Changing a nanobody against a phosphoribulokinase/uridine kinase domain

The target was a protein from Bacilli containing a phosphoribulokinase/uridine kinase domain, and the sequence used may cover only that domain. The site combined a helical stretch bearing leucines and tryptophans with nearby loops rich in aromatic and charged side chains.

Target sequence: MINKTTDKTFLLGIDGCGGAGKSTLAQAFKEVDANNVTVIHMDDFYKPSILREPEKKEEIGGNWDCERVKKQILLPLSKNQSTKYQRYDWNRDELAEWHDVPAGGLVVIEGCYSLINNLNEFYDYKIWVDTPRDLRLSRGIERDGEGNRHLWEDLWMPAEEQYIREQQPLKTVDLRVDGTGKESDIKNLELTFL

Starting nanobody (VHH), 116 residues: EVKLVESGGGLVQPGGSLRLSCAASGSISSYKAIGWYRQTPGKQRDLVADIINGVLINYGDSVKGRFTISRDNTKNTVYLQMNSLKPEDTAVYYCYGILGGPGIYWGQGTQVTVSS

Folding the sequences together gives this model.
Amino acid sequence: MINKTTDKTFLLGIDGCGGAGKSTLAQAFKEVDANNVTVIHMDDFYKPSILREPEKKEEIGGNWDCERVKKQILLPLSKNQSTKYQRYDWNRDELAEWHDVPAGGLVVIEGCYSLINNLNEFYDYKIWVDTPRDLRLSRGIERDGEGNRHLWEDLWMPAEEQYIREQQPLKTVDLRVDGTGKESDIKNLELTFL
Amino acid sequence: EVKLVESGGGLVQPGGSLRLSCAASGSISSYKAIGWYRQTPGKQRDLVADIINGVLINYGDSVKGRFTISRDNTKNTVYLQMNSLKPEDTAVYYCYGILGGPGIYWGQGTQVTVSS
Repeated sequence: MINKTTDKTFLLGIDGCGGAGKSTLAQAFKEVDANNVTVIHMDDFYKPSILREPEKKEEIGGNWDCERVKKQILLPLSKNQSTKYQRYDWNRDELAEWHDVPAGGLVVIEGCYSLINNLNEFYDYKIWVDTPRDLRLSRGIERDGEGNRHLWEDLWMPAEEQYIREQQPLKTVDLRVDGTGKESDIKNLELTFL
Repeated sequence: EVKLVESGGGLVQPGGSLRLSCAASGSISSYKAIGWYRQTPGKQRDLVADIINGVLINYGDSVKGRFTISRDNTKNTVYLQMNSLKPEDTAVYYCYGILGGPGIYWGQGTQVTVSS
């Protein structure tokens, strides 16, 4: 039996397209053992606009600060060292307060682009949340309104589709989870981590 | 702080023209989407025009051919040239922007009224 208070930090990546159900899955992990699970959101790691290179050709996930994710989260925790990260505040378009991340236990990084090539090799386990495009779109429109449909269809979904096509993160995952609301796959994950 | 400030609204006769301006904080070329929505009382905001990723231009069906969106990167300003205005174009016009994060930023709105 592995010791309950492990000397190792377990790194779990959860990726999927917008509207897939990633946050629900990440929350389910935290509810199993809130004291030993930390959930980190990729949305906290956008680049402030002043640091972007607007004339440069667009890269896959180029608005996400993959170097900051690597330096503040993945590298220290892969060495079982407690760390802290600075949250990006999208209202202010600035880096804001620091969050402590204790070593040991399970650390979940969830969000679209979590499994991008730059970060992929750091995870001990990788999950993709699958949800059909039409359902993801209808969930997005329900949240944002019909007037924003073109943002989903012309901006957000094409960027995600290019990511999937070019980097093929689905070929790297250990598990694909049904994001339509079924929960059968969570039991298999509990056997892996706990 | 992200700020979008509209100007150029007002009262105009049918068939007339107006040009709206939206001054954006920071570099306008950093916006993944920037443009205009409008809202009449009791209705949802409707797309008027926008620029996606600096190159893809969209227009709402009711304004296509009459309105033109453009931007000036040196002034960090996006413009909406409104020609052949009709009474049904009467609305509050909102500048909006997306910087690539999860949020949509809105200006305060400027009133455009088309009436004789």

Residues are numbered sequentially along each chain, without an antibody numbering scheme. All structures and outcomes here came from computation, and no affinity was measured. A script chose the changes, and each candidate was built on and compared with the parent, the best design up to that point. The first parent was the starting nanobody, which could not be placed reliably on the target.

1. With I52D+Y96R on the binder, predicted affinity decreased relative to the parent. The changes put an acid in place of a hydrophobic residue in CDR2 and a base in place of an aromatic one in CDR3. Neither design had a trustworthy placement, so contacts could not explain the decline. Both changes were dropped.

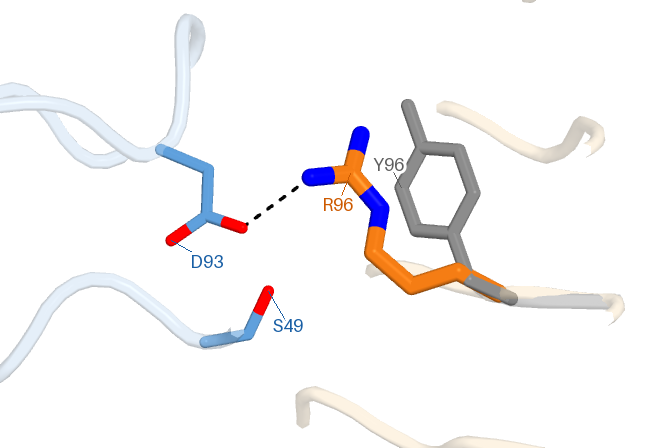
Y96R near target Ser49 and Asp93, with the old binder laid onto the new pose; in close-ups the old side chain is gray, the new one orange and the target's residues blue. Each close-up shows one of several predicted models, with close polar atoms joined by dashes; some don't hold up in repeat predictions, and the text doesn't count them.

2. For P102R, the predicted binding verdict was neutral. A rigid proline in CDR3 became a long, flexible, positively charged arginine, but the binder's position on the target remained uncertain. With no dependable contacts to interpret, the starting design stayed the parent.

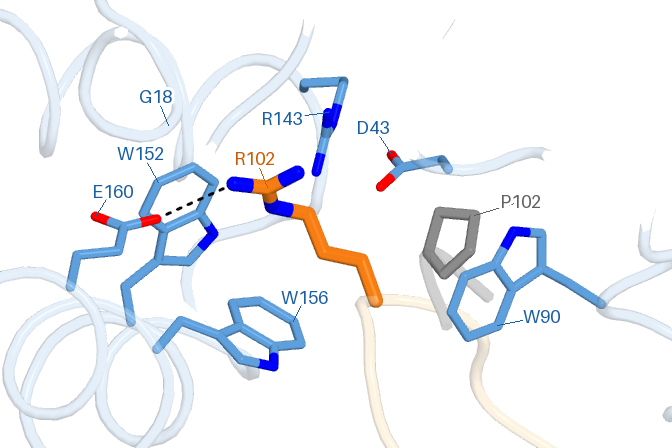
P102R with target Trp90, Arg143, Trp152, Trp156 and Glu160 among the residues drawn.

3. Applied to this binder, G103Y was predicted to be highly beneficial for binding. The complex now had a well-defined arrangement, in which the new CDR3 tyrosine rested against target Trp90 and Asn91 and hydrogen-bonded to Asn91. Glycine has no side chain to offer, whereas tyrosine supplies both a broad ring and a polar tip. That combination probably anchored the loop against this aromatic and polar pair. The candidate became the parent.

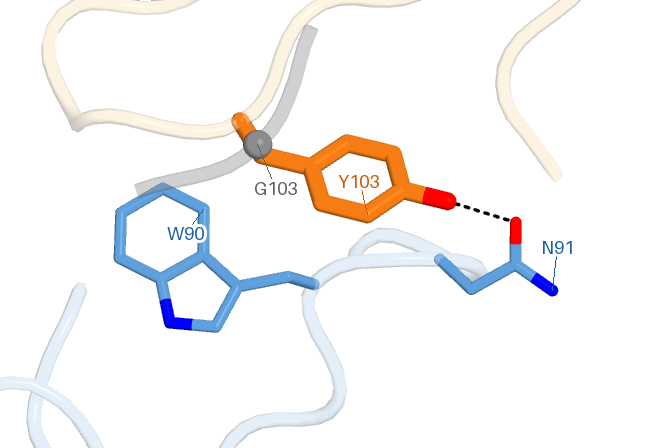
G103Y beside target Trp90 and Asn91.

4. With P102R on the new parent, predicted affinity increased. Binder Pro102 had leaned on target Trp90. The arginine instead lay against target Trp152 and Trp156 and formed a salt bridge with Glu160, although it also approached the like-charged Arg143. Arginine suits such surroundings because its chain and flat charged end can lie along aromatic rings. The same change had made no difference in candidate 2, which suggests that it needed Tyr103 to position the loop first. It was carried forward.

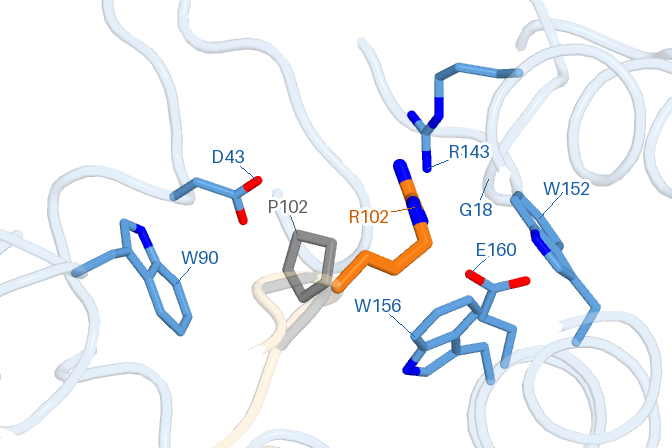
P102R shown with target Trp90, Arg143, Trp152, Trp156 and Glu160.

5. For G100R, the predicted verdict was strongly unfavorable. In CDR3 of the parent, Gly100 only grazed target Tyr46 and Trp90. With arginine there, the binder could no longer be placed with confidence. The loop may have lacked room for a large side chain, or may have needed a backbone shape that glycine adopts easily. The parent was kept.

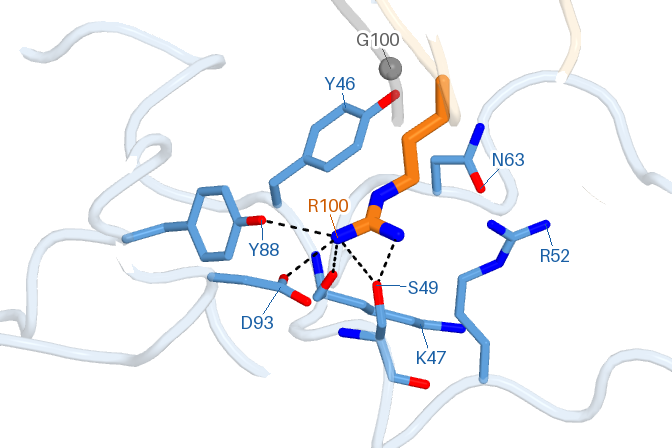
G100R near target Tyr46, Arg52, Asn63 and Tyr88.

6. L99W was predicted to be neutral for binding. Binder Leu99, in CDR3, had made backbone hydrogen bonds to target Tyr46 and Arg52 and touched Asp93. Tryptophan retained the bond to Arg52 and settled against target Ser49 and Arg52, but gave up the other two contacts. Binder Tyr105 also lost its contact with target Asn91. The larger ring seemed to exchange one set of interactions for another, and it was not adopted.

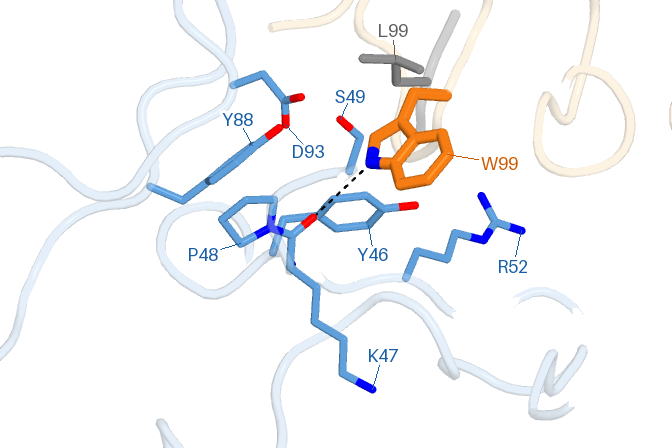
L99W with target Tyr46, Ser49, Arg52 and Asp93.

7. With N58A+Y103L, predicted affinity fell far below the parent's. Binder Asn58, in CDR2, had only brushed target His150 and Asp154, while binder Tyr103 had rested on target Trp90 and Asn91. The candidate had no reliable binding arrangement. Removal of the tyrosine was the likelier cause, given candidate 3, but this pair alone could not separate the two effects. Neither change was retained.

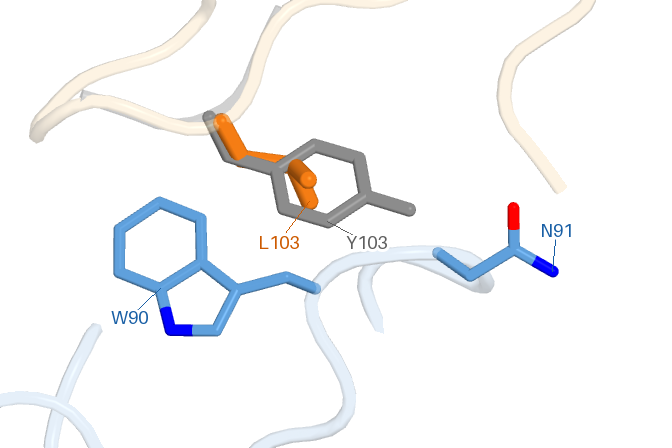
Y103L beside target Trp90 and Asn91, with the variant laid onto the earlier design's pose.

8. For S30L+N58H, the predicted verdict was favorable. In CDR1, Ser30 had scarcely reached target Ser49, Arg52 and Pro54, whereas leucine nestled against all three. In CDR2, histidine turned the asparagine's faint contacts into close packing with target His150 and Asp154, plus a hydrogen bond to Asp154. Binder Ser27 also gained contact with target Pro54, while binder Leu99 lost contact with target Asp93. Both larger side chains plausibly filled gaps, one with a nonpolar surface and the other with a polar ring, though their separate contributions were unknown. This candidate became the parent.

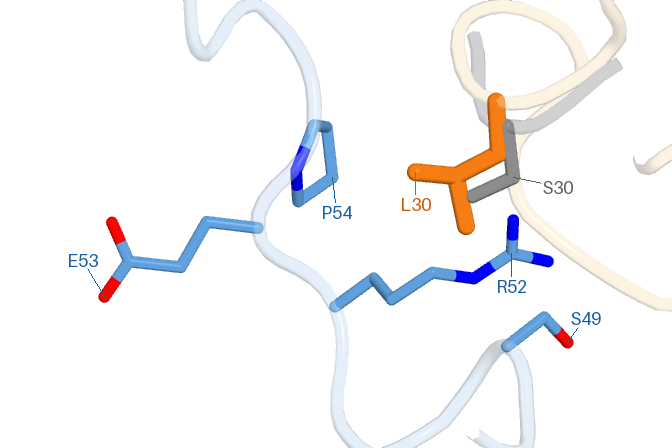
S30L with target Ser49, Arg52, Glu53 and Pro54.

9. D50E was predicted to be severely detrimental to binding. Binder Asp50, in CDR2, had hydrogen-bonded to target His150. Glutamate preserved the charge and added just one methylene group, yet the complex lost its well-defined arrangement. The position therefore appeared to depend on aspartate's short reach and geometry, with negative charge alone being insufficient. Asp50 stayed.

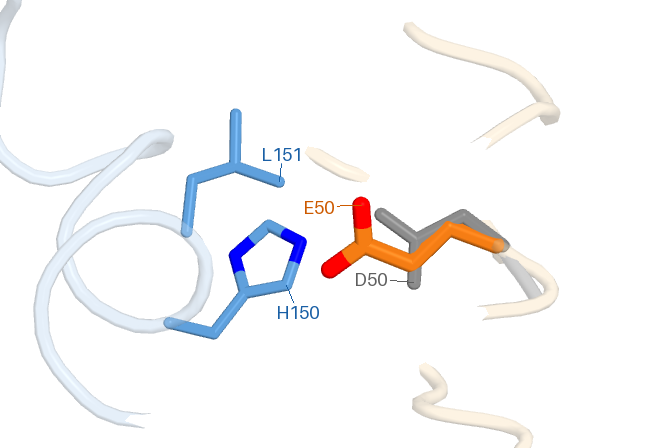
D50E near target His150 and Leu151, with the variant laid onto the earlier design's pose.

10. With D50Y+I52P, predicted affinity decreased sharply relative to the parent. The changes removed two CDR2 side chains that met the target helix: Asp50, bonded to target His150, and Ile52, resting on target Leu155. No dependable placement remained. Tyrosine's bulk or proline's constraint on the backbone could each have been responsible, and the pair was discarded.

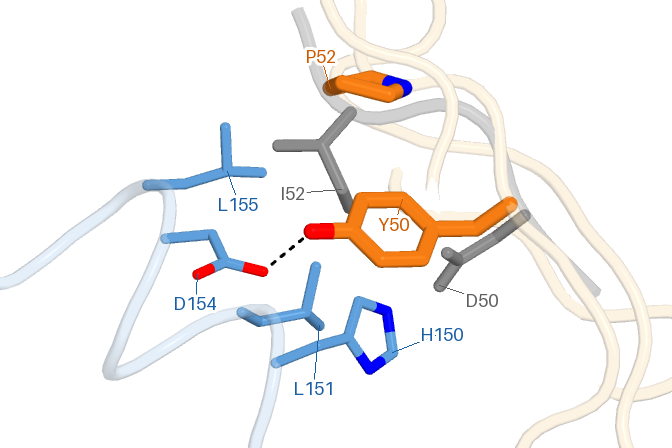
D50Y+I52P with target His150, Leu151, Asp154 and Leu155.

11. For Y105G, the predicted verdict was unfavorable. Binder Tyr105, in CDR3, had lain against target Trp90 and Asn91 and hydrogen-bonded to the backbone of Trp90. Glycine made no lasting contact. Binder Ile98 also lost touch with target Leu155, although binder Leu99 regained target Asp93. The tyrosine seemed to provide a second grip on the loop that Tyr103 held, and perhaps steadied CDR3 as well. It remained in the parent.

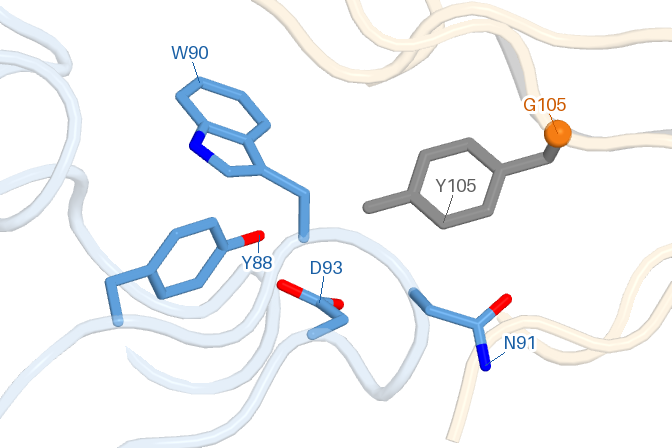
Y105G near target Tyr88, Trp90, Asn91 and Asp93.

12. On this binder, S27L was predicted to be neutral. Serine and leucine at this CDR1 position both touched target Pro54, and the larger residue found no additional partner. Extra hydrophobic surface apparently offered little where a small side chain already made the contact. The parent was unchanged.

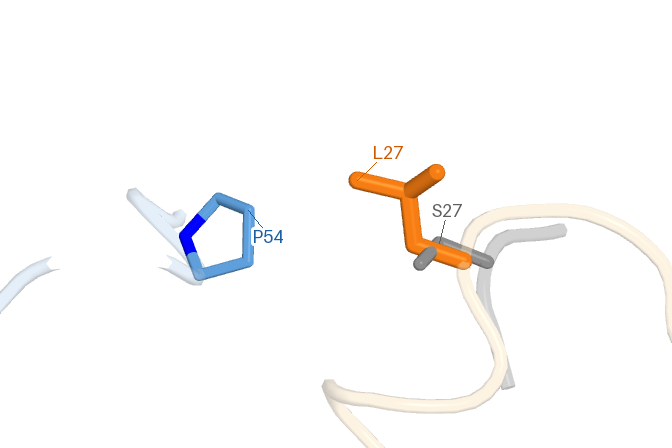
S27L beside target Pro54.

13. With Y103L alone, predicted affinity dropped far below the parent's. Leucine still touched target Trp90 but lost both the packing and the hydrogen bond that tyrosine had made with target Asn91. Binder Leu99 also lost contact with target Ser49. This isolated one of the changes from candidate 7 and showed that it could cause a large decline by itself. Hydrophobicity was apparently not enough, and the ring, the hydroxyl or both seemed necessary. Tyr103 was kept.

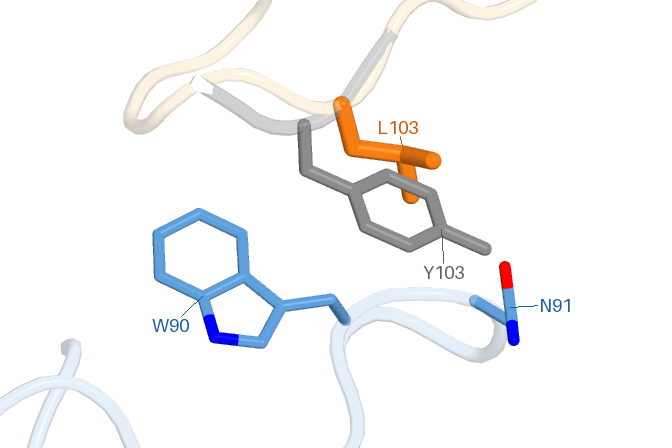
Y103L beside target Trp90 and Asn91.

14. For G100N, the predicted verdict was unfavorable. Where glycine had made only glancing contacts, asparagine pressed against target Tyr46, Asn63 and Trp90 and hydrogen-bonded to Arg52 and Asn63. However, binder Leu99 lost its backbone hydrogen bond to target Tyr46, and binder Ile98 lost contact with target Leu155. Together with candidate 5, this suggested that a side chain here disturbed the fit of the surrounding loop, at a cost that new local contacts did not repay. The change was dropped.

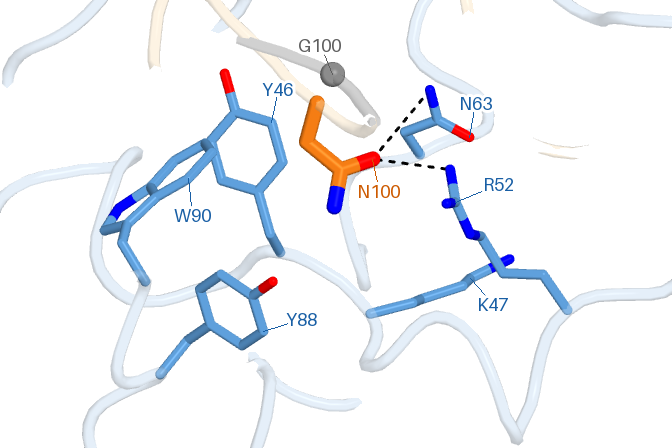
G100N with target Tyr46, Arg52, Asn63 and Trp90.

15. I52Y was predicted to be strongly detrimental to binding. Binder Ile52 had sat against target Leu155, a natural pairing of aliphatic side chains. With tyrosine, the binder's placement became uncertain. A compact hydrophobic residue probably fitted this part of the helix best, which was also consistent with the aspartate and proline results, although those had involved second changes. The parent stood.

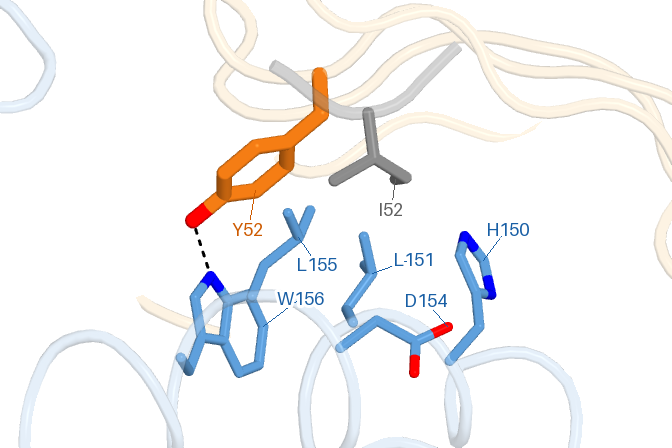
I52Y near target His150, Leu151, Asp154, Leu155 and Trp156.

16. With D50F+Y96G, predicted affinity decreased greatly. Binder Phe50 touched target Leu151 but could not replace the aspartate's hydrogen bond to target His150. Glycine at CDR3 position 96 lost the tyrosine's slight contact with both residues. Elsewhere, binder Lys32 lost its salt bridge with target Glu58, and binder Ser27 left target Pro54. New hydrogen bonds involving backbone atoms linked binder Lys32, Leu99 and Gly101 to target Lys57, Asn63 and Tyr46, respectively. The binder seemed to have shifted into a poorer fit, for which neither change could be singled out. Both were rejected.

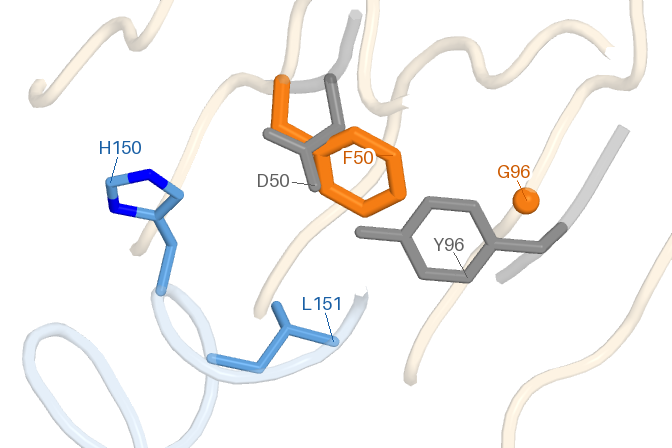
D50F+Y96G with target His150 and Leu151.

17. For I98F, the predicted verdict was strongly unfavorable. Binder Ile98, in CDR3, had fitted against target Leu151, Leu155 and Trp156. Phenylalanine kept the latter two but lost Leu151, while binder Leu99 left target Ser49 and gained a backbone hydrogen bond to target Asn63. Since both side chains are hydrophobic, shape was the probable explanation: the flat ring may have displaced a loop that the branched isoleucine seated well. The change was not kept.

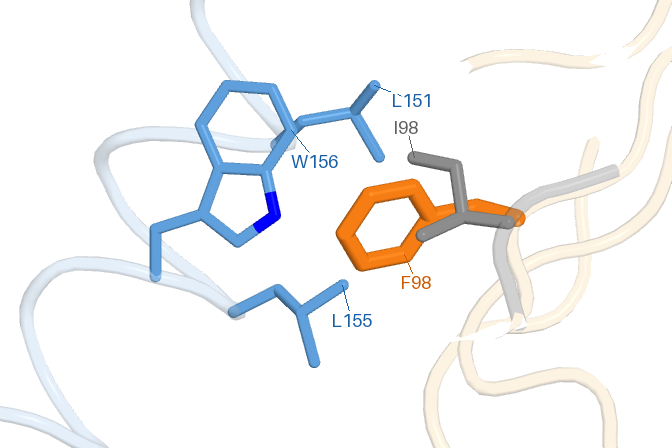
I98F with target Leu151, Leu155 and Trp156.

The best design overall was candidate 8, carrying S30L+N58H+P102R+G103Y. It had a confidently modelled interface and was predicted to bind far better than the starting nanobody.

Final sequence: EVKLVESGGGLVQPGGSLRLSCAASGSISLYKAIGWYRQTPGKQRDLVADIINGVLIHYGDSVKGRFTISRDNTKNTVYLQMNSLKPEDTAVYYCYGILGGRYIYWGQGTQVTVSS

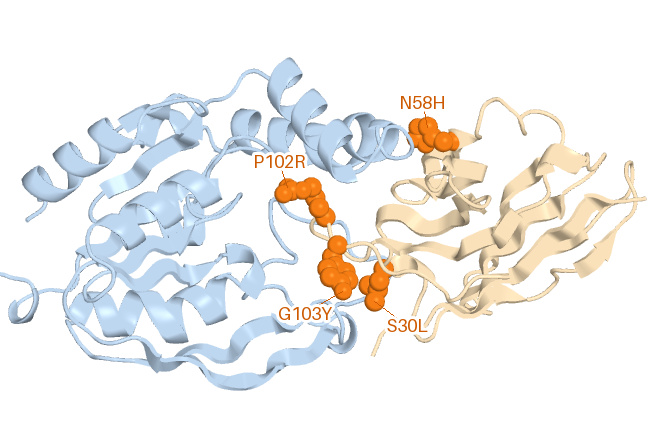
The whole final complex, with the target pale blue, the binder pale orange and the side chains that differ from the start as orange spheres.

The predictions favored a binder whose CDR3 spanned the target's Trp90 loop and its hydrophobic helix. At target Trp90 and Asn91, they favored tyrosines at binder positions 103 and 105, each offering a ring and a hydrogen bond. At the helix, they favored compact, branched isoleucines at binder positions 52 and 98, both meeting target Leu155. Binder Arg102 suited target Trp152 and Trp156, although its salt bridge with target Glu160 was absent from the final model.

Target His150 was best served by the short acid of binder Asp50. Binder His58 at target Asp154 and binder Leu30 at target Pro54 were favored as a pair. Supporting contacts in the model included binder Lys32 with target Glu58 and framework Tyr37 with target Gly147 and Asn148.

The predictions argued against adding a side chain at binder Gly100, lengthening Asp50, putting aromatic rings at positions 52 or 98, or removing either of the tyrosines at 103 and 105. Extra bulk at binder positions 27 and 99 brought no predicted gain. Larger side chains were favored only where they appeared to fill open space while leaving the neighboring loop's fit largely intact.